Mutating a minibinder against a VRR-NUC domain-containing protein

The target is a VRR-NUC domain-containing protein, with this sequence: MRTVVNGEWMGTEAEEQMCIFRWAAYEQARRPELALMYHVPNGGKRDIGTAKKFKLEGVKAGVPDIVLPVSRGGYHGLYIELKVGKNKPSKEQQEWLHRLEAEGYYTTWCIGSKQAIEEIQNYLQMMR

The starting minibinder is: QALELHRAVERKISELIDDEYVLSQETWKTRREYGAAVRAAGGPSADSLIEPARELLAILEAAQ

Structure prediction before any mutation:
Amino acid sequence: MRTVVNGEWMGTEAEEQMCIFRWAAYEQARRPELALMYHVPNGGKRDIGTAKKFKLEGVKAGVPDIVLPVSRGGYHGLYIELKVGKNKPSKEQQEWLHRLEAEGYYTTWCIGSKQAIEEIQNYLQMMR
Amino acid sequence: QALELHRAVERKISELIDDEYVLSQETWKTRREYGAAVRAAGGPSADSLIEPARELLAILEAAQ
């Protein structure tokens, strides 16, 4: 269900995430490094056999949704946890953000695609 | 002293997260700025980090 946040309509988390990557696909013409941005799915399958296989393959809960492995401003890359509406990061998600920051990654959580795109643009504008 | 404050910051963040407190976007920004200062100083022991560490620790303690 869509919600109104700060006077703007906001889609589901999946819709907002698709918006970010649609933006990135168009922006690649001007910022080719956006081709390196990717989404980390947090396990997606419902059946026990598939979930067990993914865990054995190294899928982990709480990993931030968006990764940009491009160095800027002394950071090794950017990680974003995406939320919509009034949703907040879980304990596991905050543990990931905290530990990634300690390793020299730019980490943040964002409400909606507009905020996330602004963070990505600001990140890419930092000095090399 | 800067190292002691750094350890207090790290411990407090872990405690808040363990207690399921949600750190605000503003607090994450301040945490990030502190981390950048630590890296620029070559580690958490530099005297220049005393005041940033105190400021962040005060923010974290006020969150409880």

All structures and binding effects described here come from computation, and none has been measured.

What does Leu23Tyr do in the binder's loop? The mutant is predicted to bind more weakly, so the starting design remains the current lead. Both side chains leave the backbone hydrogen bonds to target Gln94 and Trp109 intact. The ring adds no contact, however, and binder Ile17 loses its packing against Gln94, which suggests that the extra bulk slightly disturbs the fit.

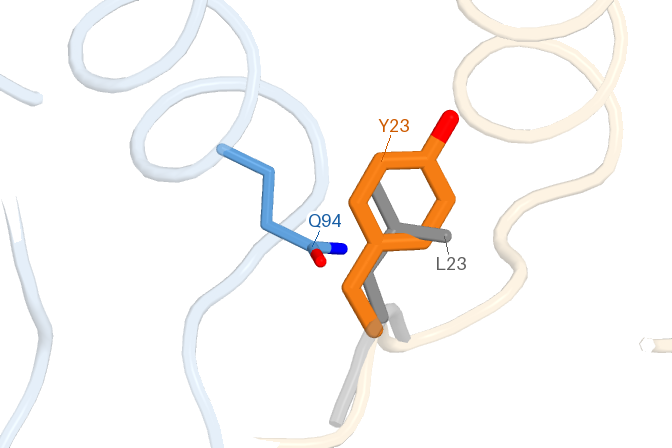
Leu23Tyr near target Gln94, with the old side chain in gray, the new one in orange and target residues in blue. Only one of the repeated predictions is pictured each time, with dashes for its possible hydrogen bonds; a bond that most other predictions lack is treated as absent in the text.

How do Arg31Lys and Arg32Phe fare in the binder's second helix? The modelled interface deteriorates. Lys31 keeps the hydrogen bond to target His98 and forms a salt bridge with Glu101, while binder Arg39 loses its own bridge to that glutamate. Phe32 still rests against target Tyr75 and Tyr106, but cannot make arginine's hydrogen bonds to Tyr106 and the Thr107 backbone. Those lost polar links may outweigh the gains.

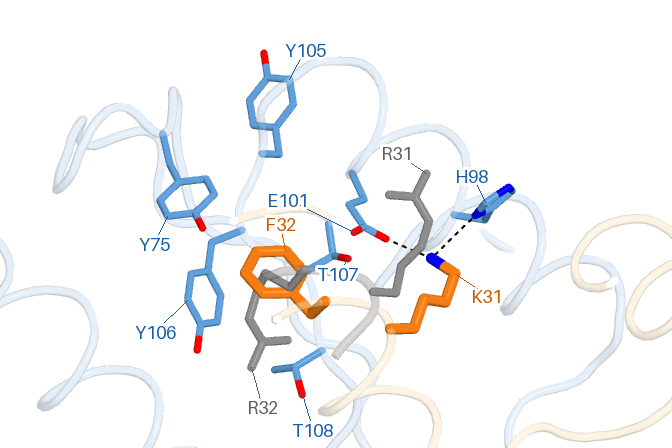
Arg31Lys and Arg32Phe with target Tyr75, His98, Glu101, Tyr106 and Thr107.

What follows from pairing Asp18Glu with Arg39Pro? The mutant is expected to be a much weaker binder, and no reliable complex emerges. Asp18, in the first helix, had a salt bridge to target Lys91, and glutamate retains its charge. Proline seems the likelier problem: it can distort a helix, and it removes Arg39's contacts with target Tyr75, Glu101 and Gly104.

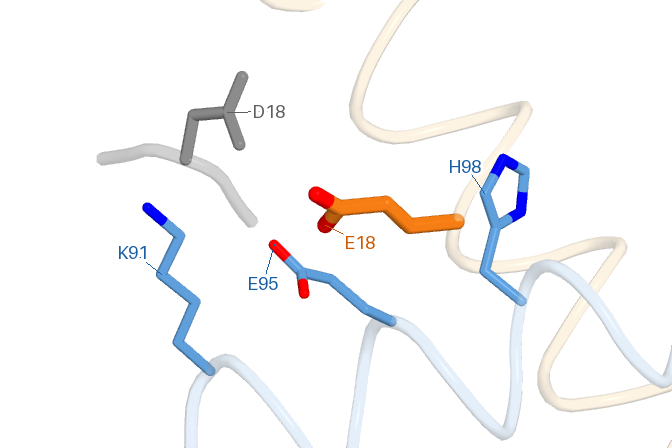
Asp18Glu, overlaid on the earlier pose, with target Lys91, Glu95 and His98.

What happens with Ile13Val in the first helix and Tyr21Val in the loop? This mutant is predicted to bind more tightly and becomes the current lead, carrying both valines forward. Val13 lies against target His98 as isoleucine did, and Val21 preserves the backbone hydrogen bond to target Gln94. The larger side chains appear dispensable, but the unchanged contacts do not explain the gain.

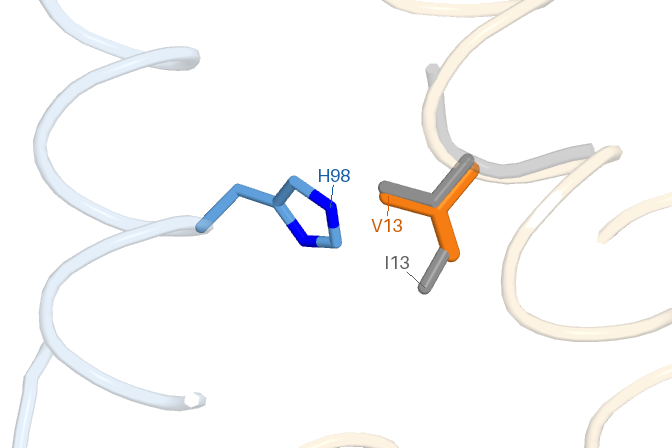
Ile13Val beside target His98.

What is the effect of Asp18Glu, Trp28Phe, Gly35His and Ala46Leu together? The set is predicted to be strongly deleterious, leaving the binder's placement uncertain. Trp28 had been nestled among target Gln94, Leu97, His98 and Trp109, a site that phenylalanine may fill poorly. Asp18 sat near the like-charged target Glu95, Gly35 only grazed Glu101, and Ala46 had no lasting contact. No single mutation can be blamed.

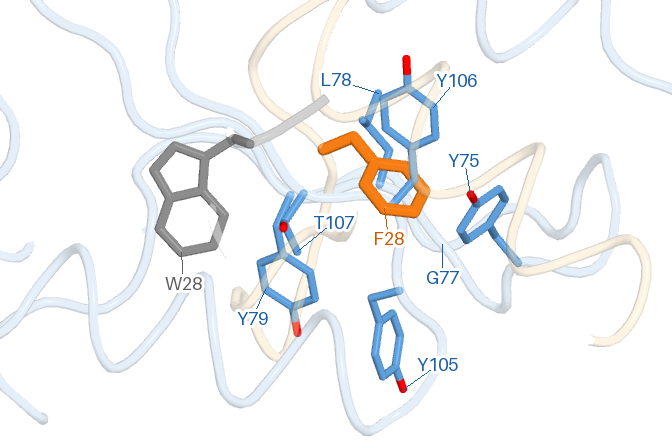
Trp28Phe, overlaid on the earlier pose, with target residues including Tyr75, Tyr106 and Thr107.

How does the loop respond to Glu20Ala alone? The mutant is far inferior by the score and has no dependable pose. Glu20 had packed against target Lys91. Alanine removes both the reach of that side chain and a negative charge near the lysine, either of which could help position the loop.

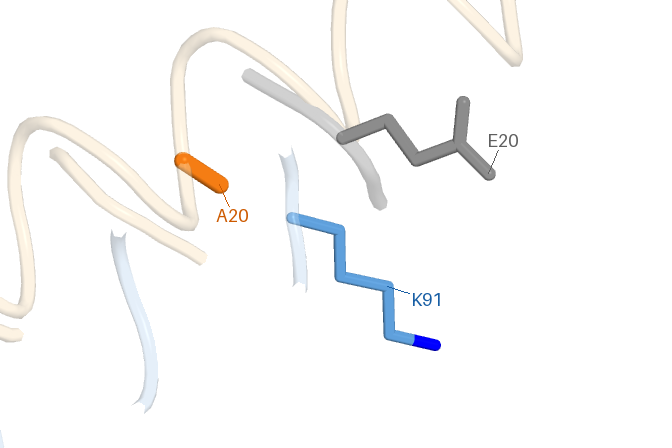
Glu20Ala, overlaid on the earlier pose, beside target Lys91.

And Arg31Tyr, in the second helix? The modelled interface improves, and Tyr31 joins the current lead. Arginine had hydrogen-bonded to target His98 and both packed and formed a salt bridge with Glu101. Tyrosine gives up the bridge but keeps the hydrogen bond and packs against both residues. A broad ring with a polar tip seems to suit this spot. Elsewhere, binder Arg32 gains a salt bridge to target Glu119, and Ile17 loses contact with Lys91.

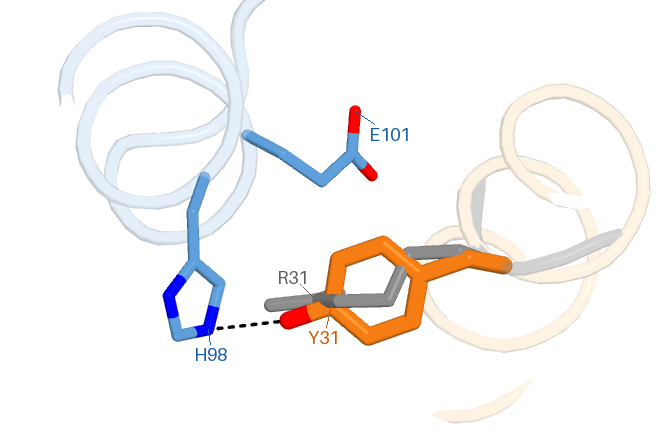
Arg31Tyr with target His98 and Glu101.

What comes of combining Glu10Gln, Ile17Arg, Glu20Pro and Leu23Ile? Predicted binding is much weaker, with no trustworthy arrangement of the chains. Glu10 had hydrogen-bonded to target His98, and Ile17 had covered Gln94, Glu95 and His98, a packing role that charged arginine may not fill. Proline again removes Glu20, while a branched residue at 23 could strain the backbone that bonds to target Gln94 and Trp109.

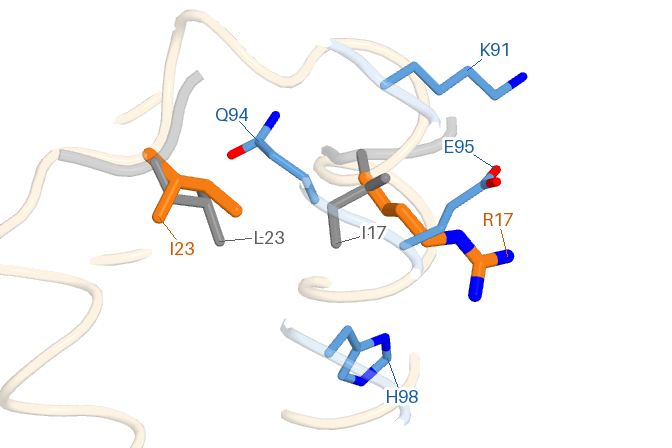
Ile17Arg and Leu23Ile, overlaid on the earlier pose, with target Lys91, Gln94, Glu95 and His98.

How do Leu23Val, Gln25Leu, Arg32Ala and Ala36Leu work out? The mutant is far inferior by the score, and its position on the target is unresolved. Gln25 had hydrogen-bonded to target Gln115 and the Trp109 backbone, and Arg32 had polar links to Tyr106, Thr107 and Glu119. Leucine and alanine side chains can make none of these, which plausibly accounts for much of the loss.

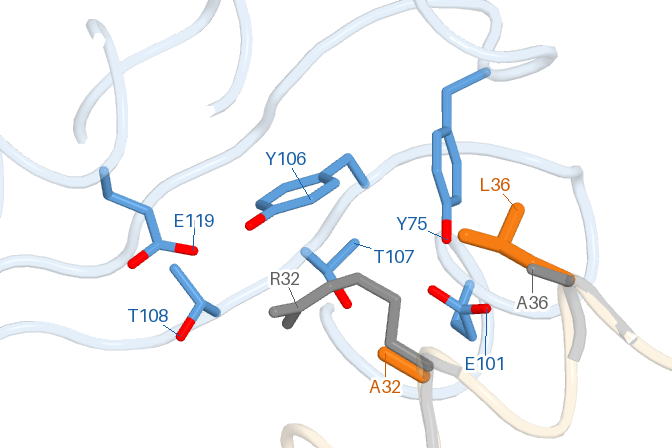
Arg32Ala and Ala36Leu, overlaid on the earlier pose, with target Tyr75, Glu101, Tyr106, Thr107 and Glu119.

What do Ser14His and Ala36Met change? The pair is predicted to be neutral and is not kept. His14 only brushes target His98, as serine did. Met36 packs against target Gly74 and Tyr75, where alanine hardly reached Tyr75. There seems to be room at position 36, although added contact need not mean tighter predicted binding.

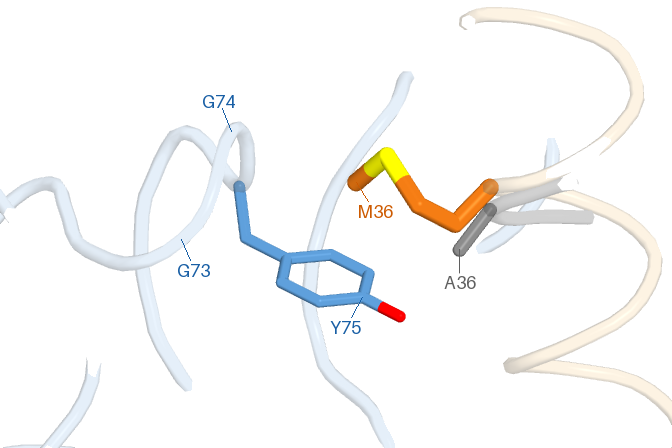
Ala36Met with target Gly73, Gly74 and Tyr75.

What about reversing a charge with Asp18Lys? Predicted binding is essentially unchanged, and the current lead stands. The mutation removes a negative charge close to target Glu95, but lysine makes only glancing contact with Lys91. Binder Arg32 also loses its salt bridge to target Glu119, perhaps offsetting any relief.

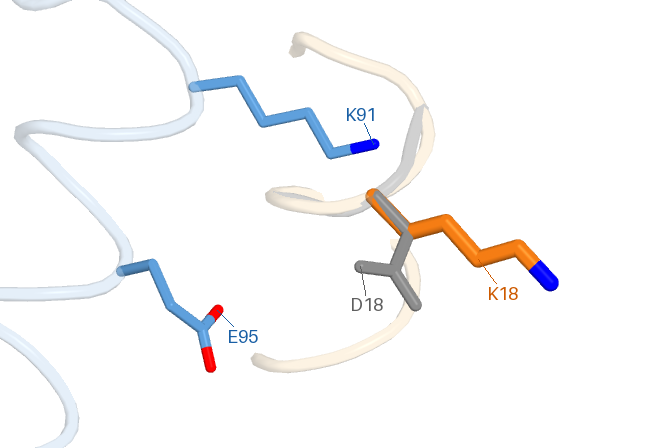
Asp18Lys with target Lys91 and Glu95.

What if Asp18Lys comes with Thr30Glu, Gly35Met and Ala36His? This mutant is expected to be a stronger binder, and all four mutations pass into the current lead. Met35 packs on target Glu101 and His36 on Tyr75, surfaces their small predecessors scarcely reached. Position 30 stays without steady contact. Binder Gln25 gains packing on target Ile111 and Arg39 on Gly104, while Arg32 loses its Glu119 bridge. Since Asp18Lys alone was neutral, fuller packing along the second helix is a reasonable explanation, though no one mutation is isolated.

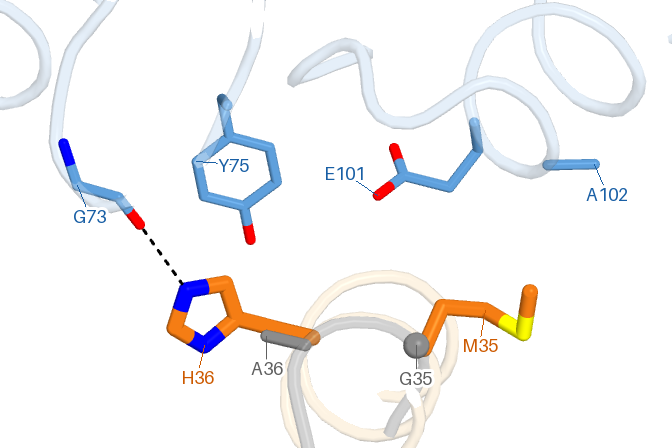
Gly35Met and Ala36His with target Gly73, Tyr75, Glu101 and Ala102.

Where do Val22Thr, Gln25Phe, Tyr31Ser and Arg32Lys take the design? The modelled interface deteriorates sharply, and no convincing pose remains. Threonine makes the residue that touched target Lys88 more polar. Phenylalanine cannot supply Gln25's side-chain hydrogen bonds, serine lacks the ring that covered target His98 and Glu101, and lysine offers fewer donors than Arg32. These losses may well add up.

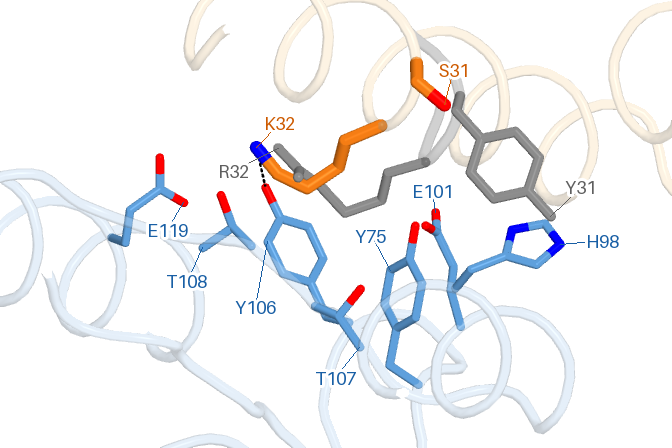
Tyr31Ser and Arg32Lys with target residues including Tyr75, His98, Glu101, Tyr106 and Thr107.

How does Glu10Val affect the first helix's contribution? It is predicted to be deleterious. Glutamate had hydrogen-bonded to target His98, whereas the short, nonpolar valine hardly reaches it. As this is the only mutation, it suggests that a polar partner for the histidine is worth keeping.

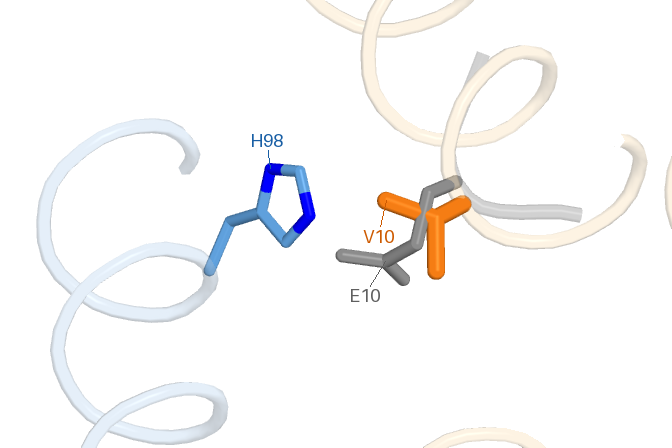
Glu10Val beside target His98.

What results from Glu10Asp, Ser14Ala, Trp28Phe and Arg32Glu? The mutant is predicted to bind far more weakly and cannot be placed with confidence. In the current lead, Trp28 packs on target Leu97 and His98 and hydrogen-bonds to Thr107, which phenylalanine's ring cannot do. Glu32 would bring negative charge near target Glu101, and Asp10 may fall short of His98. Ser14 had little contact to lose.

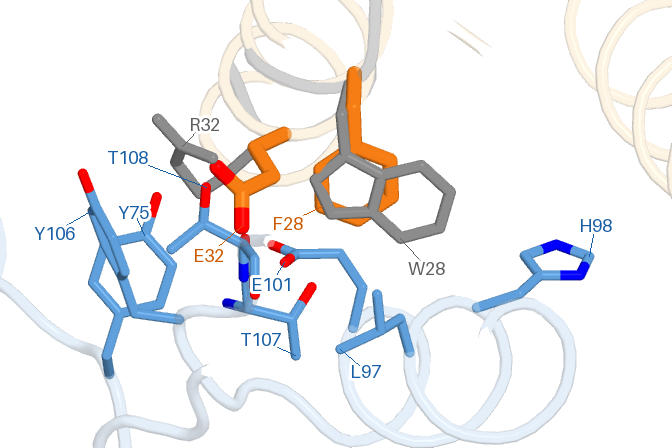
Trp28Phe and Arg32Glu, overlaid on the earlier pose, with target Tyr75, Leu97, His98, Glu101, Tyr106 and Thr107.

How do Glu10Tyr, Val22Ile, Ser24Asn and Tyr31Glu compare with the current lead? They are far inferior by the score, yielding no credible complex. Both binder residues that hydrogen-bonded to target His98 are replaced, and Glu31 could be repelled by target Glu101. The loop changes, near target Lys88 and Trp109, look milder but were not tested separately.

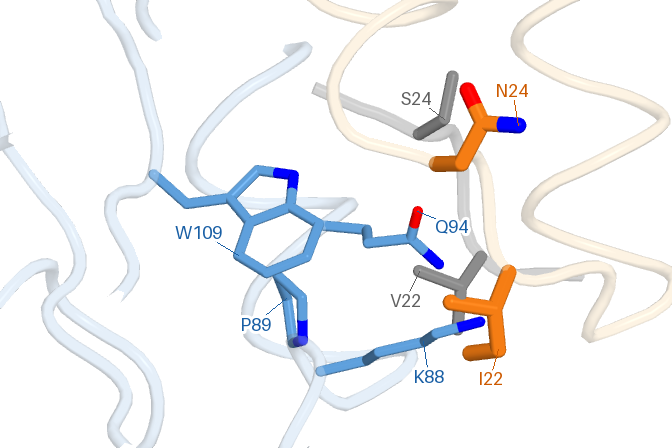
Val22Ile and Ser24Asn with target Lys88, Pro89, Gln94 and Trp109.

What do Lys18Glu, Leu23Asp, Gln25Met and Trp28Tyr produce? The mutant is expected to be a much weaker binder, despite several new contacts. Glu18 forms a salt bridge with target Lys91, Asp23 hydrogen-bonds to His98, and Tyr28 bonds to Thr107 and the Leu97 backbone. Met25 packs on target Trp109, Cys110 and Ile111 but loses glutamine's hydrogen bonds. The backbone bonds from binder positions 21 and 23 also vanish, along with the Glu10 and Glu20 contacts. The loop appears to have shifted, at a cost the new contacts do not repay.

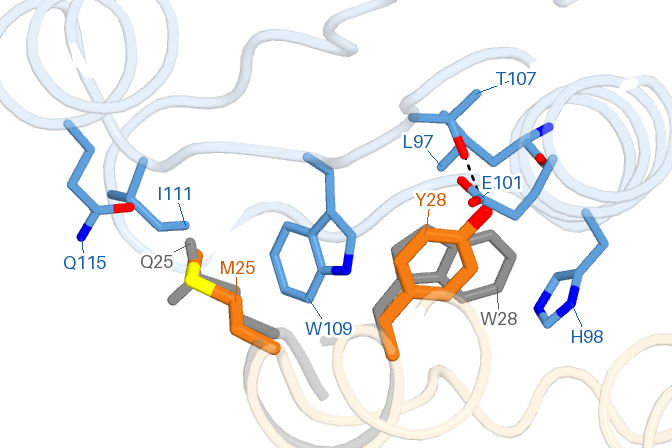
Gln25Met and Trp28Tyr with target Leu97, His98, Thr107, Trp109, Ile111 and Gln115.

What happens when the loop takes Glu20Leu and Val22Arg? The pair is predicted to be severely deleterious, and the pose becomes uncertain. Leucine removes the acid beside target Lys91, and arginine puts a positive charge where valine had rested on Lys88. Both may suit this lysine-bearing patch poorly, in keeping with the result for Glu20Ala.

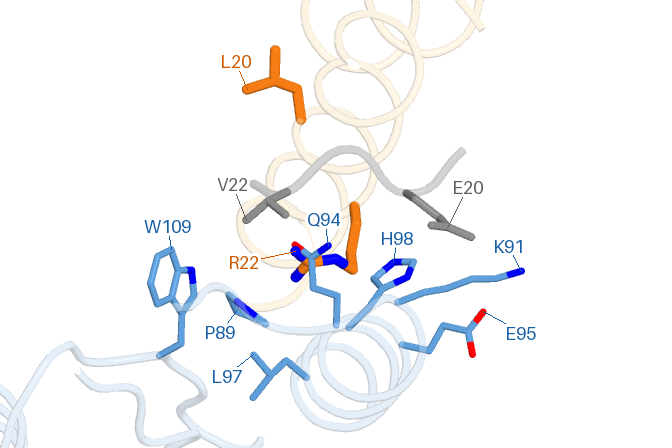
Glu20Leu and Val22Arg, overlaid on the earlier pose, with target residues including Pro89, Lys91 and Gln94.

And Ser14Thr, Ile17Thr, Met35Ile and Arg39His? Predicted binding falls steeply, with no settled complex. Threonine shrinks Ile17's nonpolar contact with target Lys91, Gln94, Glu95 and His98. Isoleucine has less reach than Met35, and histidine is unlikely to reproduce Arg39's salt bridge and hydrogen bond to target Glu101. Both helices may therefore lose their hold.

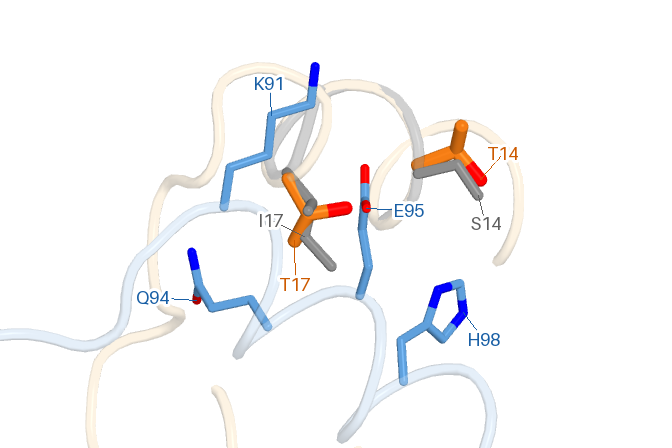
Ser14Thr and Ile17Thr, overlaid on the earlier pose, with target Lys91, Gln94, Glu95 and His98.

The best design overall carries Ile13Val, Asp18Lys, Tyr21Val, Thr30Glu, Arg31Tyr, Gly35Met and Ala36His. It is predicted to bind far more tightly than the starting design, through a confidently modelled interface. Its sequence is: QALELHRAVERKVSELIKDEVVLSQETWKEYREYMHAVRAAGGPSADSLIEPARELLAILEAAQ

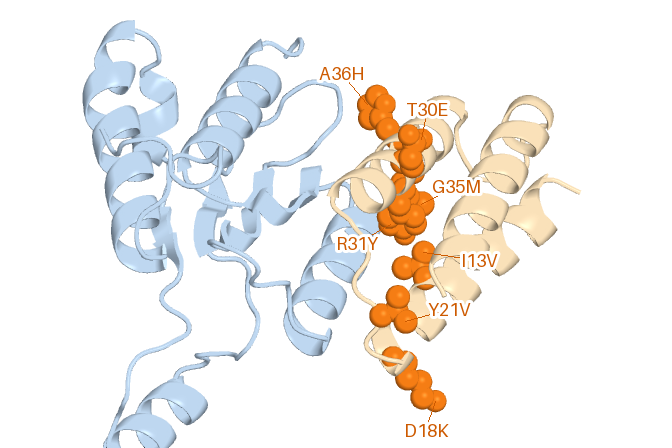
The final complex, with the target in pale blue, the binder in pale orange and the changed side chains as orange spheres.

What, then, does this target want from a binder? The predictions favor surrounding target His98 with hydrogen-bonding partners, Glu10 and Tyr31, and with packing from Val13, Ile17 and Trp28. In the loop they favor glutamate at 20 beside target Lys91, a small nonpolar residue at 22, and a backbone at 21 and 23 that can bond to target Gln94 and Trp109.

Along the second helix, they favor Gln25 and Arg32 as polar links to the target strand running from Tyr106 to Trp109, with Trp28's ring also bonding to Thr107. Met35 and Arg39 supply packing and positive charge at target Glu101, and His36 covers Tyr75. Position 18 accepts either charge.

The predictions disfavor removing Glu10 or Glu20 and placing tyrosine at 23. On the less certain evidence of combined mutations, they also argue against shrinking Trp28, replacing Gln25, Arg32 or Arg39, introducing proline at the interface, and putting acids at 31 or 32, near target Glu101.